A tyrosine at the start of a helix, beside an exposed β-strand, is the landmark of this site on acyl-CoA thioesterase YbgC from Rhodospirillales. All structures and outcomes here are computed by a structure prediction model, and real binding may differ.

Target sequence: MIRKFELSQAGMNGGEFVHPVRVYYEDTDAAGLVYYANYLRFAERARTEMTRMLGLEQGKLGQERDLYFVVRRCHADYRAPARLDDLLEIATRITALGGASMEMAQVVRRHAIELVRLDVRLACINGAGRPVRIPEDVYHVFQGVVDASTRQG

Starting design, a 71-residue minibinder: MVKILSKRVIYDFEEGKVEEIYEVEFEGKRYELVVIRPTDSEEIEGLSISLDPDSPLRDEQLIKLFKAVRR

Here is the predicted structure of the unmutated complex.
């Protein structure tokens, strides 16, 4: 029996945003394994698409409000490699929200197998590169995601 | 342009891990990058970087730094 496969689609569920990524030749080394630094590119794309789905387009935040989110800390744990042609899911959660910062946990997985885990801390800055507080309307949107993630156990 | 200023290696034989710690200069600022591998392999198991509040990086810059220290 030939089983039909559906491509994973981007979506939010319970405070987790999932973004699909197909591994292309440009992402891999000569052995066909994803080059370690390129996982950061997958993670950045996932964060960008999460904020877009929440109605917070990074381009508009920069152009209209002089707000940017940039990396302050990044830690990645590589547990197993991804390969050419793999269809990956990048799952992103907001794990902490501060006045001028946000922490995210991101997991790269192939089906149900966790390949890479990233912990990222982002800072909210202005165009001059100085830290600024996250505006209350933006903060409220992100807090809603955090609330959806922290269910009573 | 990323300039590697130094490399030091810290072995943790109990955990079977090596931290390769790189000091780099990029656009007039200094950064410390950590690449983690097993003691018996060149396979990369992790990376870590923490930035001063006045020196945050965009992801494309972060990727450039890590590519410069480990091809």
């Amino acid at each position: 029996m030939i089983r039909k496969f559906e491509l994973s689609q981007a979506g939010m569920n319970g405070g987790e945003f999932v973004h699909p990524v197909r591994v292309y030749y440009e992402d891999t080394d000569a052995a066909g394994l994803v080059y370690y630094a390129n996982y950061l590119r997958f993670a950045e794309r996932a964060r960008t698409e999460m904020t877009r789905m929440l109605g917070l387009e990074q381009g508009k935040l920069g152009q209209e409000r002089d707000l940017y989110f940039v990396v302050r800390r990044c830690h990645a744990d590589y547990r197993a490699p991804a390969r050419l042609d793999d269809l990956l899911e990048i799952a992103t959660r907001i794990t902490a929200l501060g006045g001028a910062s946000m922490e995210m946990a991101q997991v790269v997985r192939r089906h149900a197998i966790e390949l890479v885990r990233l912990d990222v801390r982002l800072a909210c800055i202005n165009g001059a590169g100085r830290p600024v507080r996250i505006p209350e309307d933006v903060y409220h949107v992100f807090q809603g995601v955090v609330d959806a993630s922290t269910r009573q156990g | 342009m990323v300039k590697i200023l130094s490399k030091r290696v810290i072995y943790d034989f109990e955990e079977g891990k090596v931290e390769e710690i790189y000091e780099v200069e990029f656009e007039g600022k200094r950064y410390e990058l950590v690449v983690i591998r097993p003691t018996d392999s060149e396979e990369i198991e992790g990376l870590s970087i923490s930035l001063d509040p006045d020196s945050p990086l965009r992801d494309e810059q972060l990727i450039k730094l890590f590519k410069a220290v480990r091809r």

The tyrosine is target Y36. The binder lays its fourth strand along target R72 to Y78 and sets its helix against the target helix running through Y36, L40 and E44. Each variant is made from, and compared with, the best design so far, called the working design. All changes are in the binder.

Q: Binder L62, in the helix, rests against target V71. What does L62→Q do?

A: It is predicted to impair binding severely. The glutamine only grazes target L40, V71 and C74, and the backbone hydrogen bond from binder L57 to target V71 disappears. A polar amide is probably a poor partner for this hydrophobic patch. The starting design remains the working design.

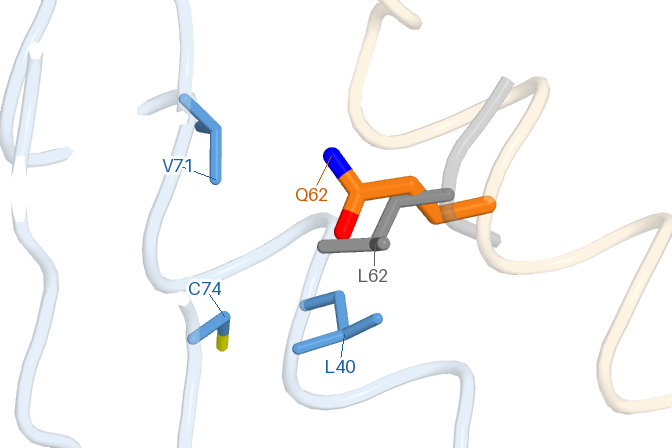
L62→Q beside target L40, V71 and C74, with the old side chain in gray, the new one in orange and target residues in blue. Only one of the repeated predictions is pictured each time, with dashes for its possible hydrogen bonds; only those that persist from model to model count as bonds in the text.

Q: Binder D59, in the helix, touches target E44 and forms a salt bridge with target R47, while the loop residue binder R71 hydrogen-bonds through backbone to target Y35. How does D59→E/R71→Y fare?

A: Predicted affinity falls sharply, and the model cannot place the binder reliably. A longer acid might press its charge against target E44, but the tyrosine could equally be responsible. Neither change is kept.

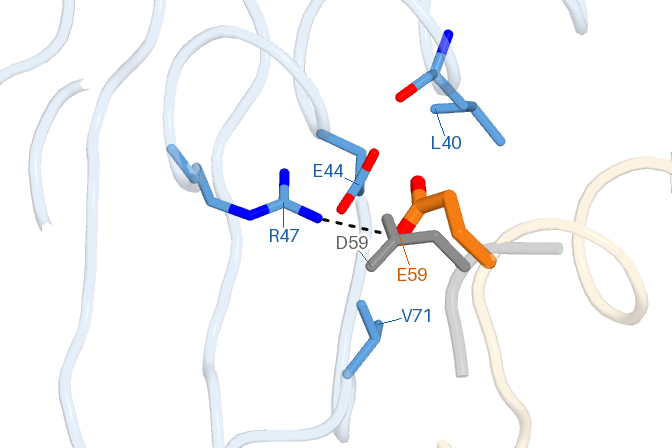
D59→E with target L40, E44, R47 and V71.

Q: What happens with L62→F, which puts an aromatic ring where the binder's leucine meets target V71?

A: Predicted binding is greatly reduced, with no dependable bound arrangement. Taken with the glutamine result, this suggests that the position needs both the hydrophobicity and the compact shape of leucine, which stays.

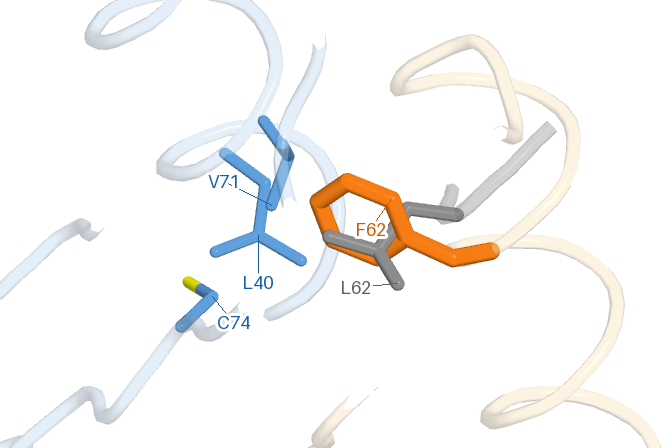
L62→F near target L40, V71 and C74.

Q: Binder I63, in the helix, lies against target L40 and R41. What follows from I63→M?

A: The variant is far inferior by the score and is set aside. Methionine reaches the same residues, but over on the strand, binder L47 loses its hold on target Y36, H75 and A76. In this setting, replacing a branched side chain with a longer, flexible one may shift how the whole binder sits.

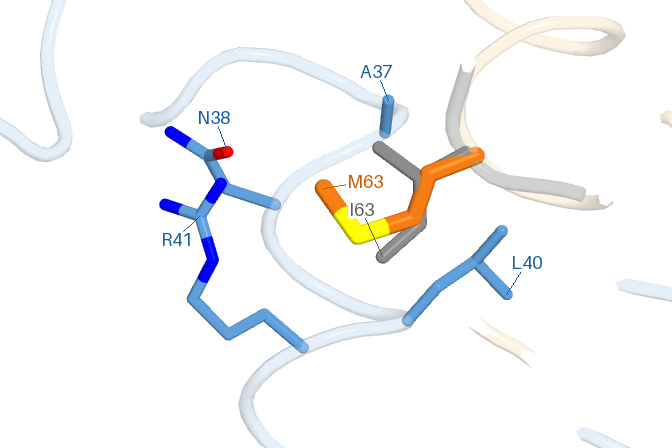
I63→M with target A37, N38, L40 and R41.

Q: In the binder's strand, I49 and L51 pair through their backbones with target C74 and R72, respectively, and also nestle against them. What is the effect of I49→M/L51→W?

A: The pair is expected to reduce affinity drastically, and no trustworthy complex emerges. A bulky tryptophan could disturb the strand pairing, though its effect cannot be separated from the methionine's. Both are dropped.

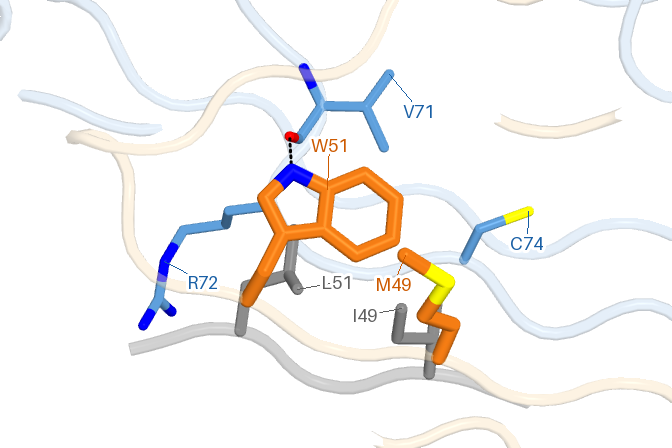
I49→M/L51→W with target V71, R72 and C74.

Q: Binder E45, in the same strand, makes a backbone hydrogen bond with the backbone of target Y78. What does E45→M do?

A: Predicted binding is improved, and this variant becomes the working design. Methionine makes the same backbone bond and adds no contact, so the contacts do not explain the gain. Removing a negative charge from a strand that runs past target D77 is one possible reason.

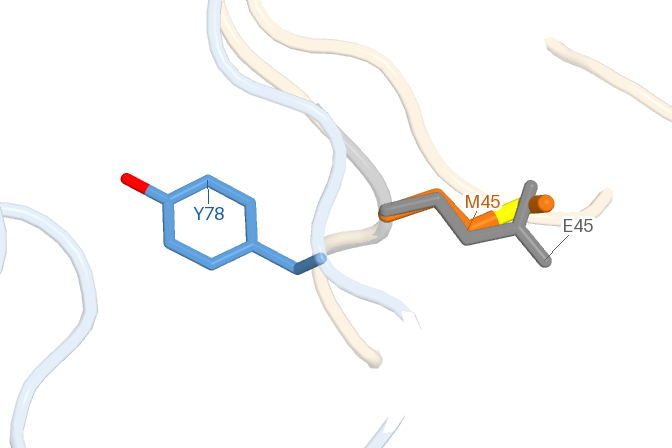
E45→M next to target Y78.

Q: Binder L47, in the strand, fits among target Y36, L40, A76 and Y78, with backbone hydrogen bonds to target H75 and A76. Binder K67, in the helix, touches target Y35 and A37, hydrogen-bonds to N38 and sits near the like charge of R41. How does L47→Y/K67→R compare?

A: It is far inferior by the score, and neither change is kept. The tyrosine has the same hydrophobic neighbours but loses the bond to target H75. The arginine loses target A37 and is still close to R41. Crowding by the ring is plausible, although either change could be at fault.

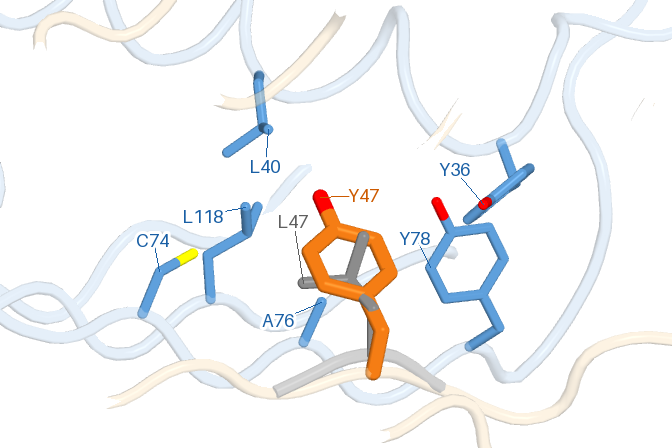
L47→Y among target Y36, L40, A76 and Y78.

Q: Binder G46, in the strand, only brushes target A76, D77 and Y78. What comes of giving it a side chain with G46→N?

A: Predicted affinity falls, so glycine stays. The asparagine touches target H75 and hydrogen-bonds to D77, but neighbouring binder L47 loses contact with target Y36, A76 and Y78. The new polar bond seems to come at the price of more valuable hydrophobic packing.

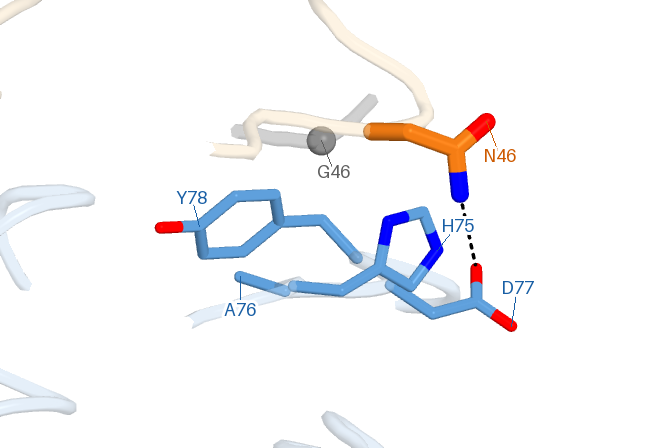
G46→N with target H75, A76, D77 and Y78.

Q: L47→V/R71→G shortens both the binder leucine that sits among target Y36, L40, A76 and Y78 and the binder arginine with a backbone bond to target Y35. What is the result?

A: The pair is predicted to impair binding and is not adopted. Valine still meets target Y36 and Y78 but no longer packs against L40 or A76, and the bond to H75 goes. The glycine makes no lasting contact. An underfilled pocket and a looser binder tail may both contribute.

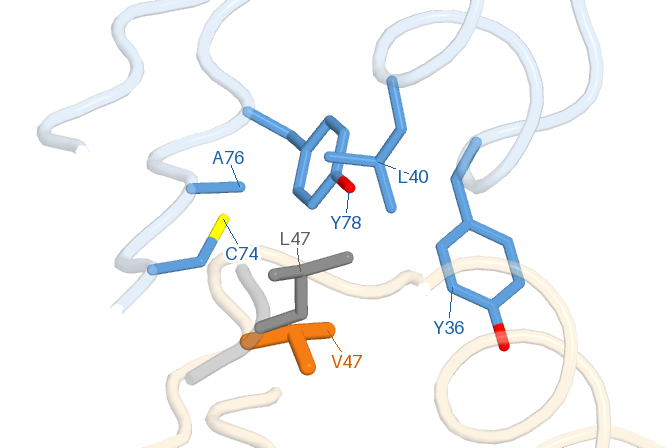
L47→V among target Y36, L40, A76 and Y78.

Q: What does L47→M do on its own, given the binder leucine's contacts with target Y36, L40, A76 and Y78?

A: It is expected to reduce affinity, and leucine is retained. Methionine keeps only the backbone pairing with target A76, and binder F66 also loses contact with target Y36. Hydrophobicity alone appears insufficient here, and the pocket probably suits leucine's forked shape better than an unbranched chain.

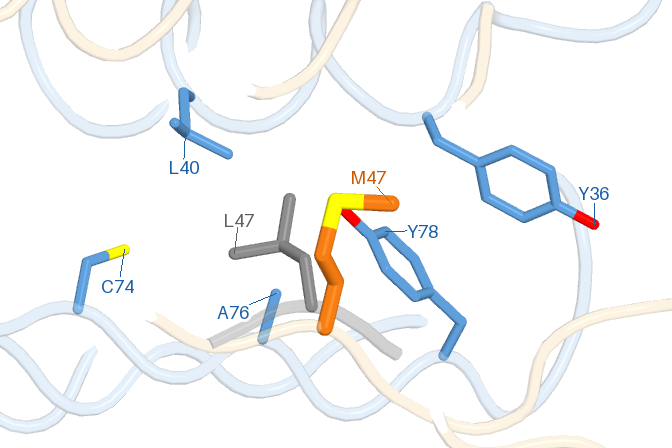
L47→M with target Y36, L40, A76 and Y78.

Q: Binder K67 touches target Y35 and A37 and hydrogen-bonds to N38, close to the positive R41. How does K67→L fare?

A: Predicted binding is essentially unchanged, and the working design keeps its lysine. Leucine lies against target Y35, Y36 and A37, giving up the hydrogen bond while escaping the charge repulsion. These effects may roughly cancel.

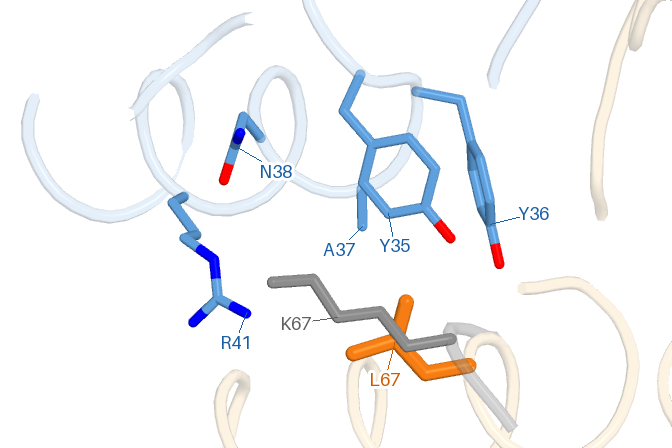
K67→L with target Y35, Y36, A37, N38 and R41.

Q: In the working design, binder I49 holds target C74 through backbone pairing only. What happens with I49→Y?

A: The variant is about level by the score and is not carried forward. The tyrosine keeps the pairing and reaches target L40, V71 and C74. Meanwhile, binder L62 loses target V71 and binder I63 loses target L40, so the ring seems to take over contacts that the helix was already making.

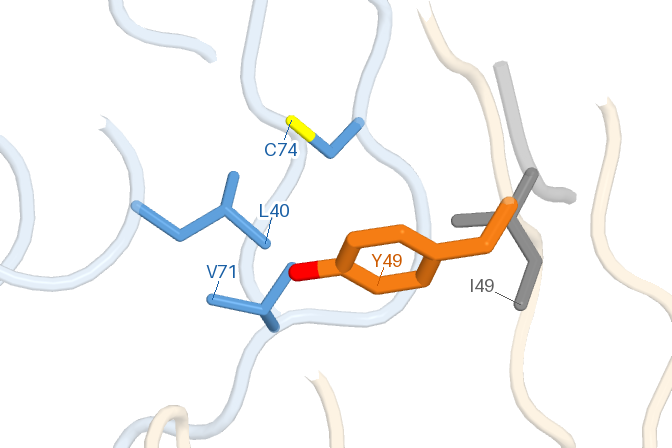
I49→Y with target L40, V71 and C74.

Q: Binder R70, in the loop after the helix, leans on target Y36 and has a backbone hydrogen bond to target Y35. What is the effect of R70→W?

A: Predicted binding is reduced, so arginine stays. Tryptophan makes the same contacts, which leaves the loss unexplained. An aromatic side chain beside the target's tyrosines brings no automatic benefit.

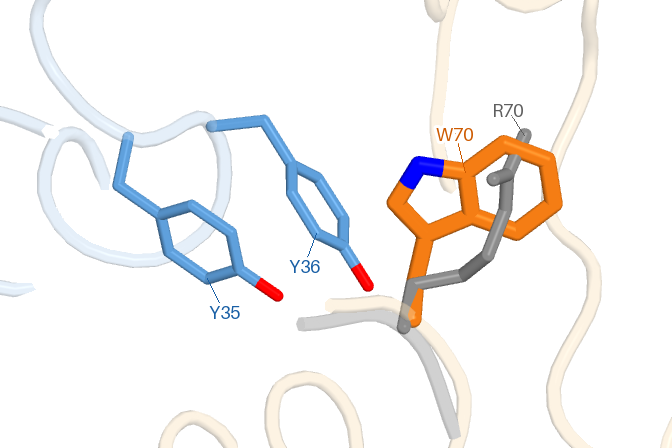
R70→W beside target Y35 and Y36.

Q: Binder I44, in the loop leading into the strand, touches target Y36 and Y78. What does its isomer do in I44→L?

A: Predicted affinity falls, and isoleucine is kept. Leucine still meets both tyrosines, but binder L47 loses its packing against target A76, as does binder F66 against target Y36. Moving the branch point of the side chain may be enough to unsettle this hydrophobic cluster.

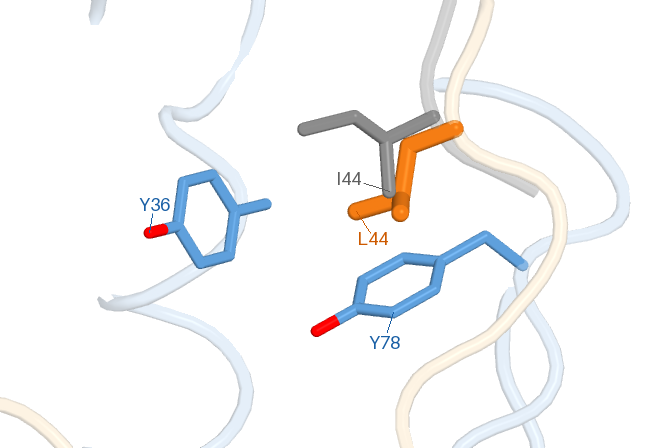
I44→L with target Y36 and Y78.

Q: In the working design's helix, D59 touches target E44 and forms a salt bridge with target R47, while I63 lies against target A37, L40 and R41. How does D59→A/I63→M compare?

A: It is expected to enhance affinity and becomes the working design, with E45→M still in place. The alanine gives up the salt bridge but tucks against target L40, R41 and E44, with a backbone hydrogen bond to E44. The methionine spans target A37, N38 and R41, and binder L62 shifts from target V71 to L40.

A small, neutral residue may let the helix settle closer to the acidic target E44. Since I63→M alone was strongly unfavorable in the starting design, its effect seems to depend on context. D59→A is not tested alone, so the gain belongs to the pair.

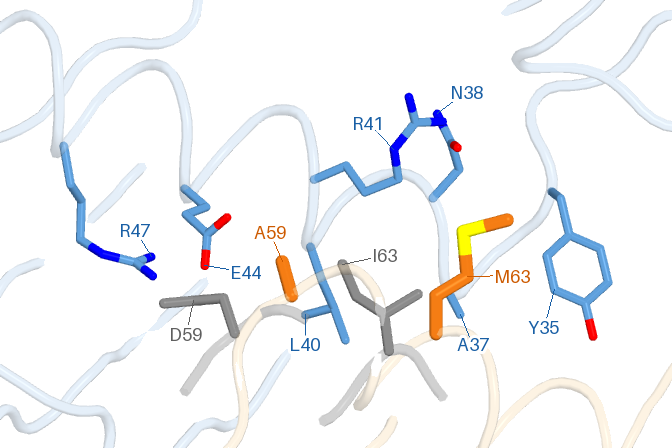
D59→A/I63→M with target A37, N38, L40, R41, E44 and R47.

Q: Binder L47 still sits among target Y36, L40, A76 and Y78. What follows from L47→F?

A: It is predicted to impair binding heavily, leaving the binder with no well-defined placement, and it is discarded. The ring may be too large for the space. Together with the tyrosine, valine and methionine variants, this points to a pocket closely matched to leucine.

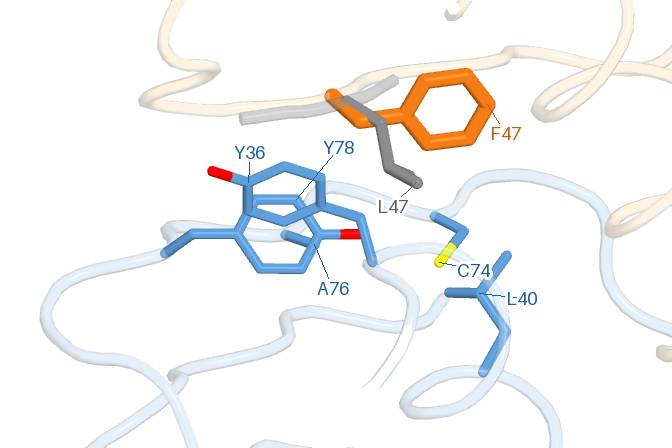
L47→F among target Y36, L40, A76 and Y78.

Q: Binder I49 pairs with the backbone of target C74, and binder D54, in a loop, only skims target G129. What does I49→W/D54→L do?

A: Predicted affinity drops steeply, and the model finds no reliable complex. Tyrosine was tolerated at binder position 49, but tryptophan may exceed the room available, or the loop may suffer from losing its aspartate. Neither change is kept.

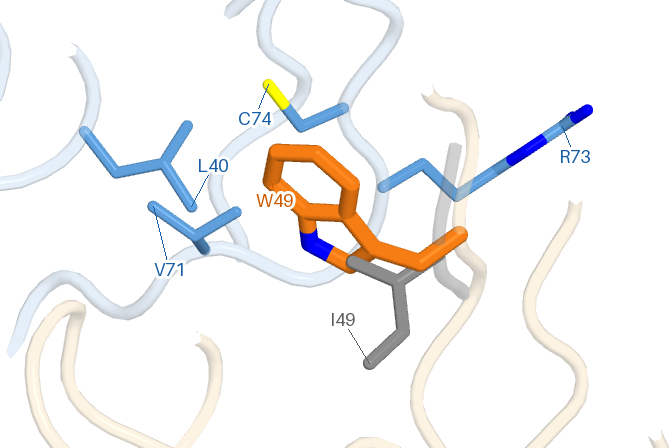
I49→W with target L40, V71, R73 and C74.

Q: In the binder's strand, G46 lightly touches target A76, D77 and Y78, and S50 lightly touches target R72 and R73. How does G46→K/S50→D fare?

A: The variant is far inferior by the score and is not adopted. On paper, lysine complements target D77 and aspartate complements the arginines, yet no convincing bound structure results. A side chain at binder position 46 may again disturb the strand, though the aspartate could also be responsible.

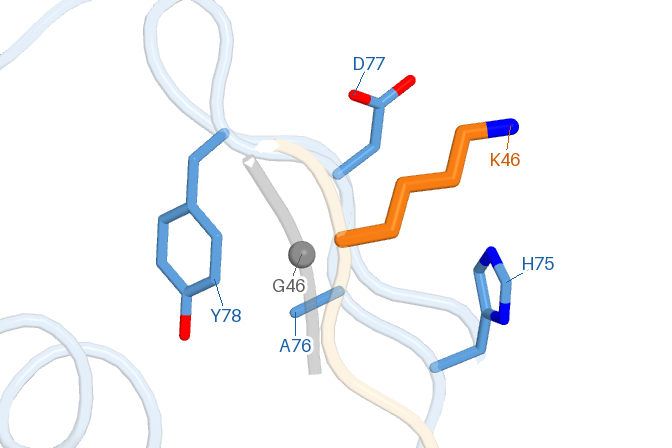
G46→K with target H75, A76, D77 and Y78.

The best design overall carries E45→M/D59→A/I63→M. It is superior to the starting design by the score, and its interface is predicted with confidence.

Final sequence: MVKILSKRVIYDFEEGKVEEIYEVEFEGKRYELVVIRPTDSEEIMGLSISLDPDSPLRAEQLMKLFKAVRR

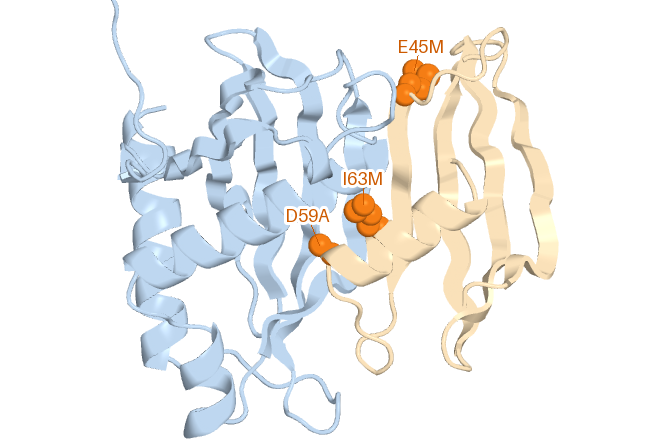
The final complex, with the target in pale blue, the binder in pale orange and the side chains that differ from the start as orange spheres.

For this target, the predictions favor a binder strand that pairs through its backbone with target R72, C74, A76 and Y78, using binder positions 51, 49, 47 and 45. Beside it, binder I44, L47, F66 and R70 gather around target Y36. Leucine is preferred at binder position 47, as are isoleucine at 44, glycine at 46 and arginine at 70. Methionine is favored over glutamate at binder position 45, while 49 accepts tyrosine and 67 accepts leucine without gain.

In the binder's helix, the predictions favor leucine at 62 against target L40, and a small, neutral alanine at 59 combined with methionine at 63. In that arrangement, binder R58 and E60 form salt bridges with target E44 and R41, respectively. They disfavor polar or aromatic replacements for binder L62, rings in place of binder L47, and new contacts that come at the expense of the packing around target Y36.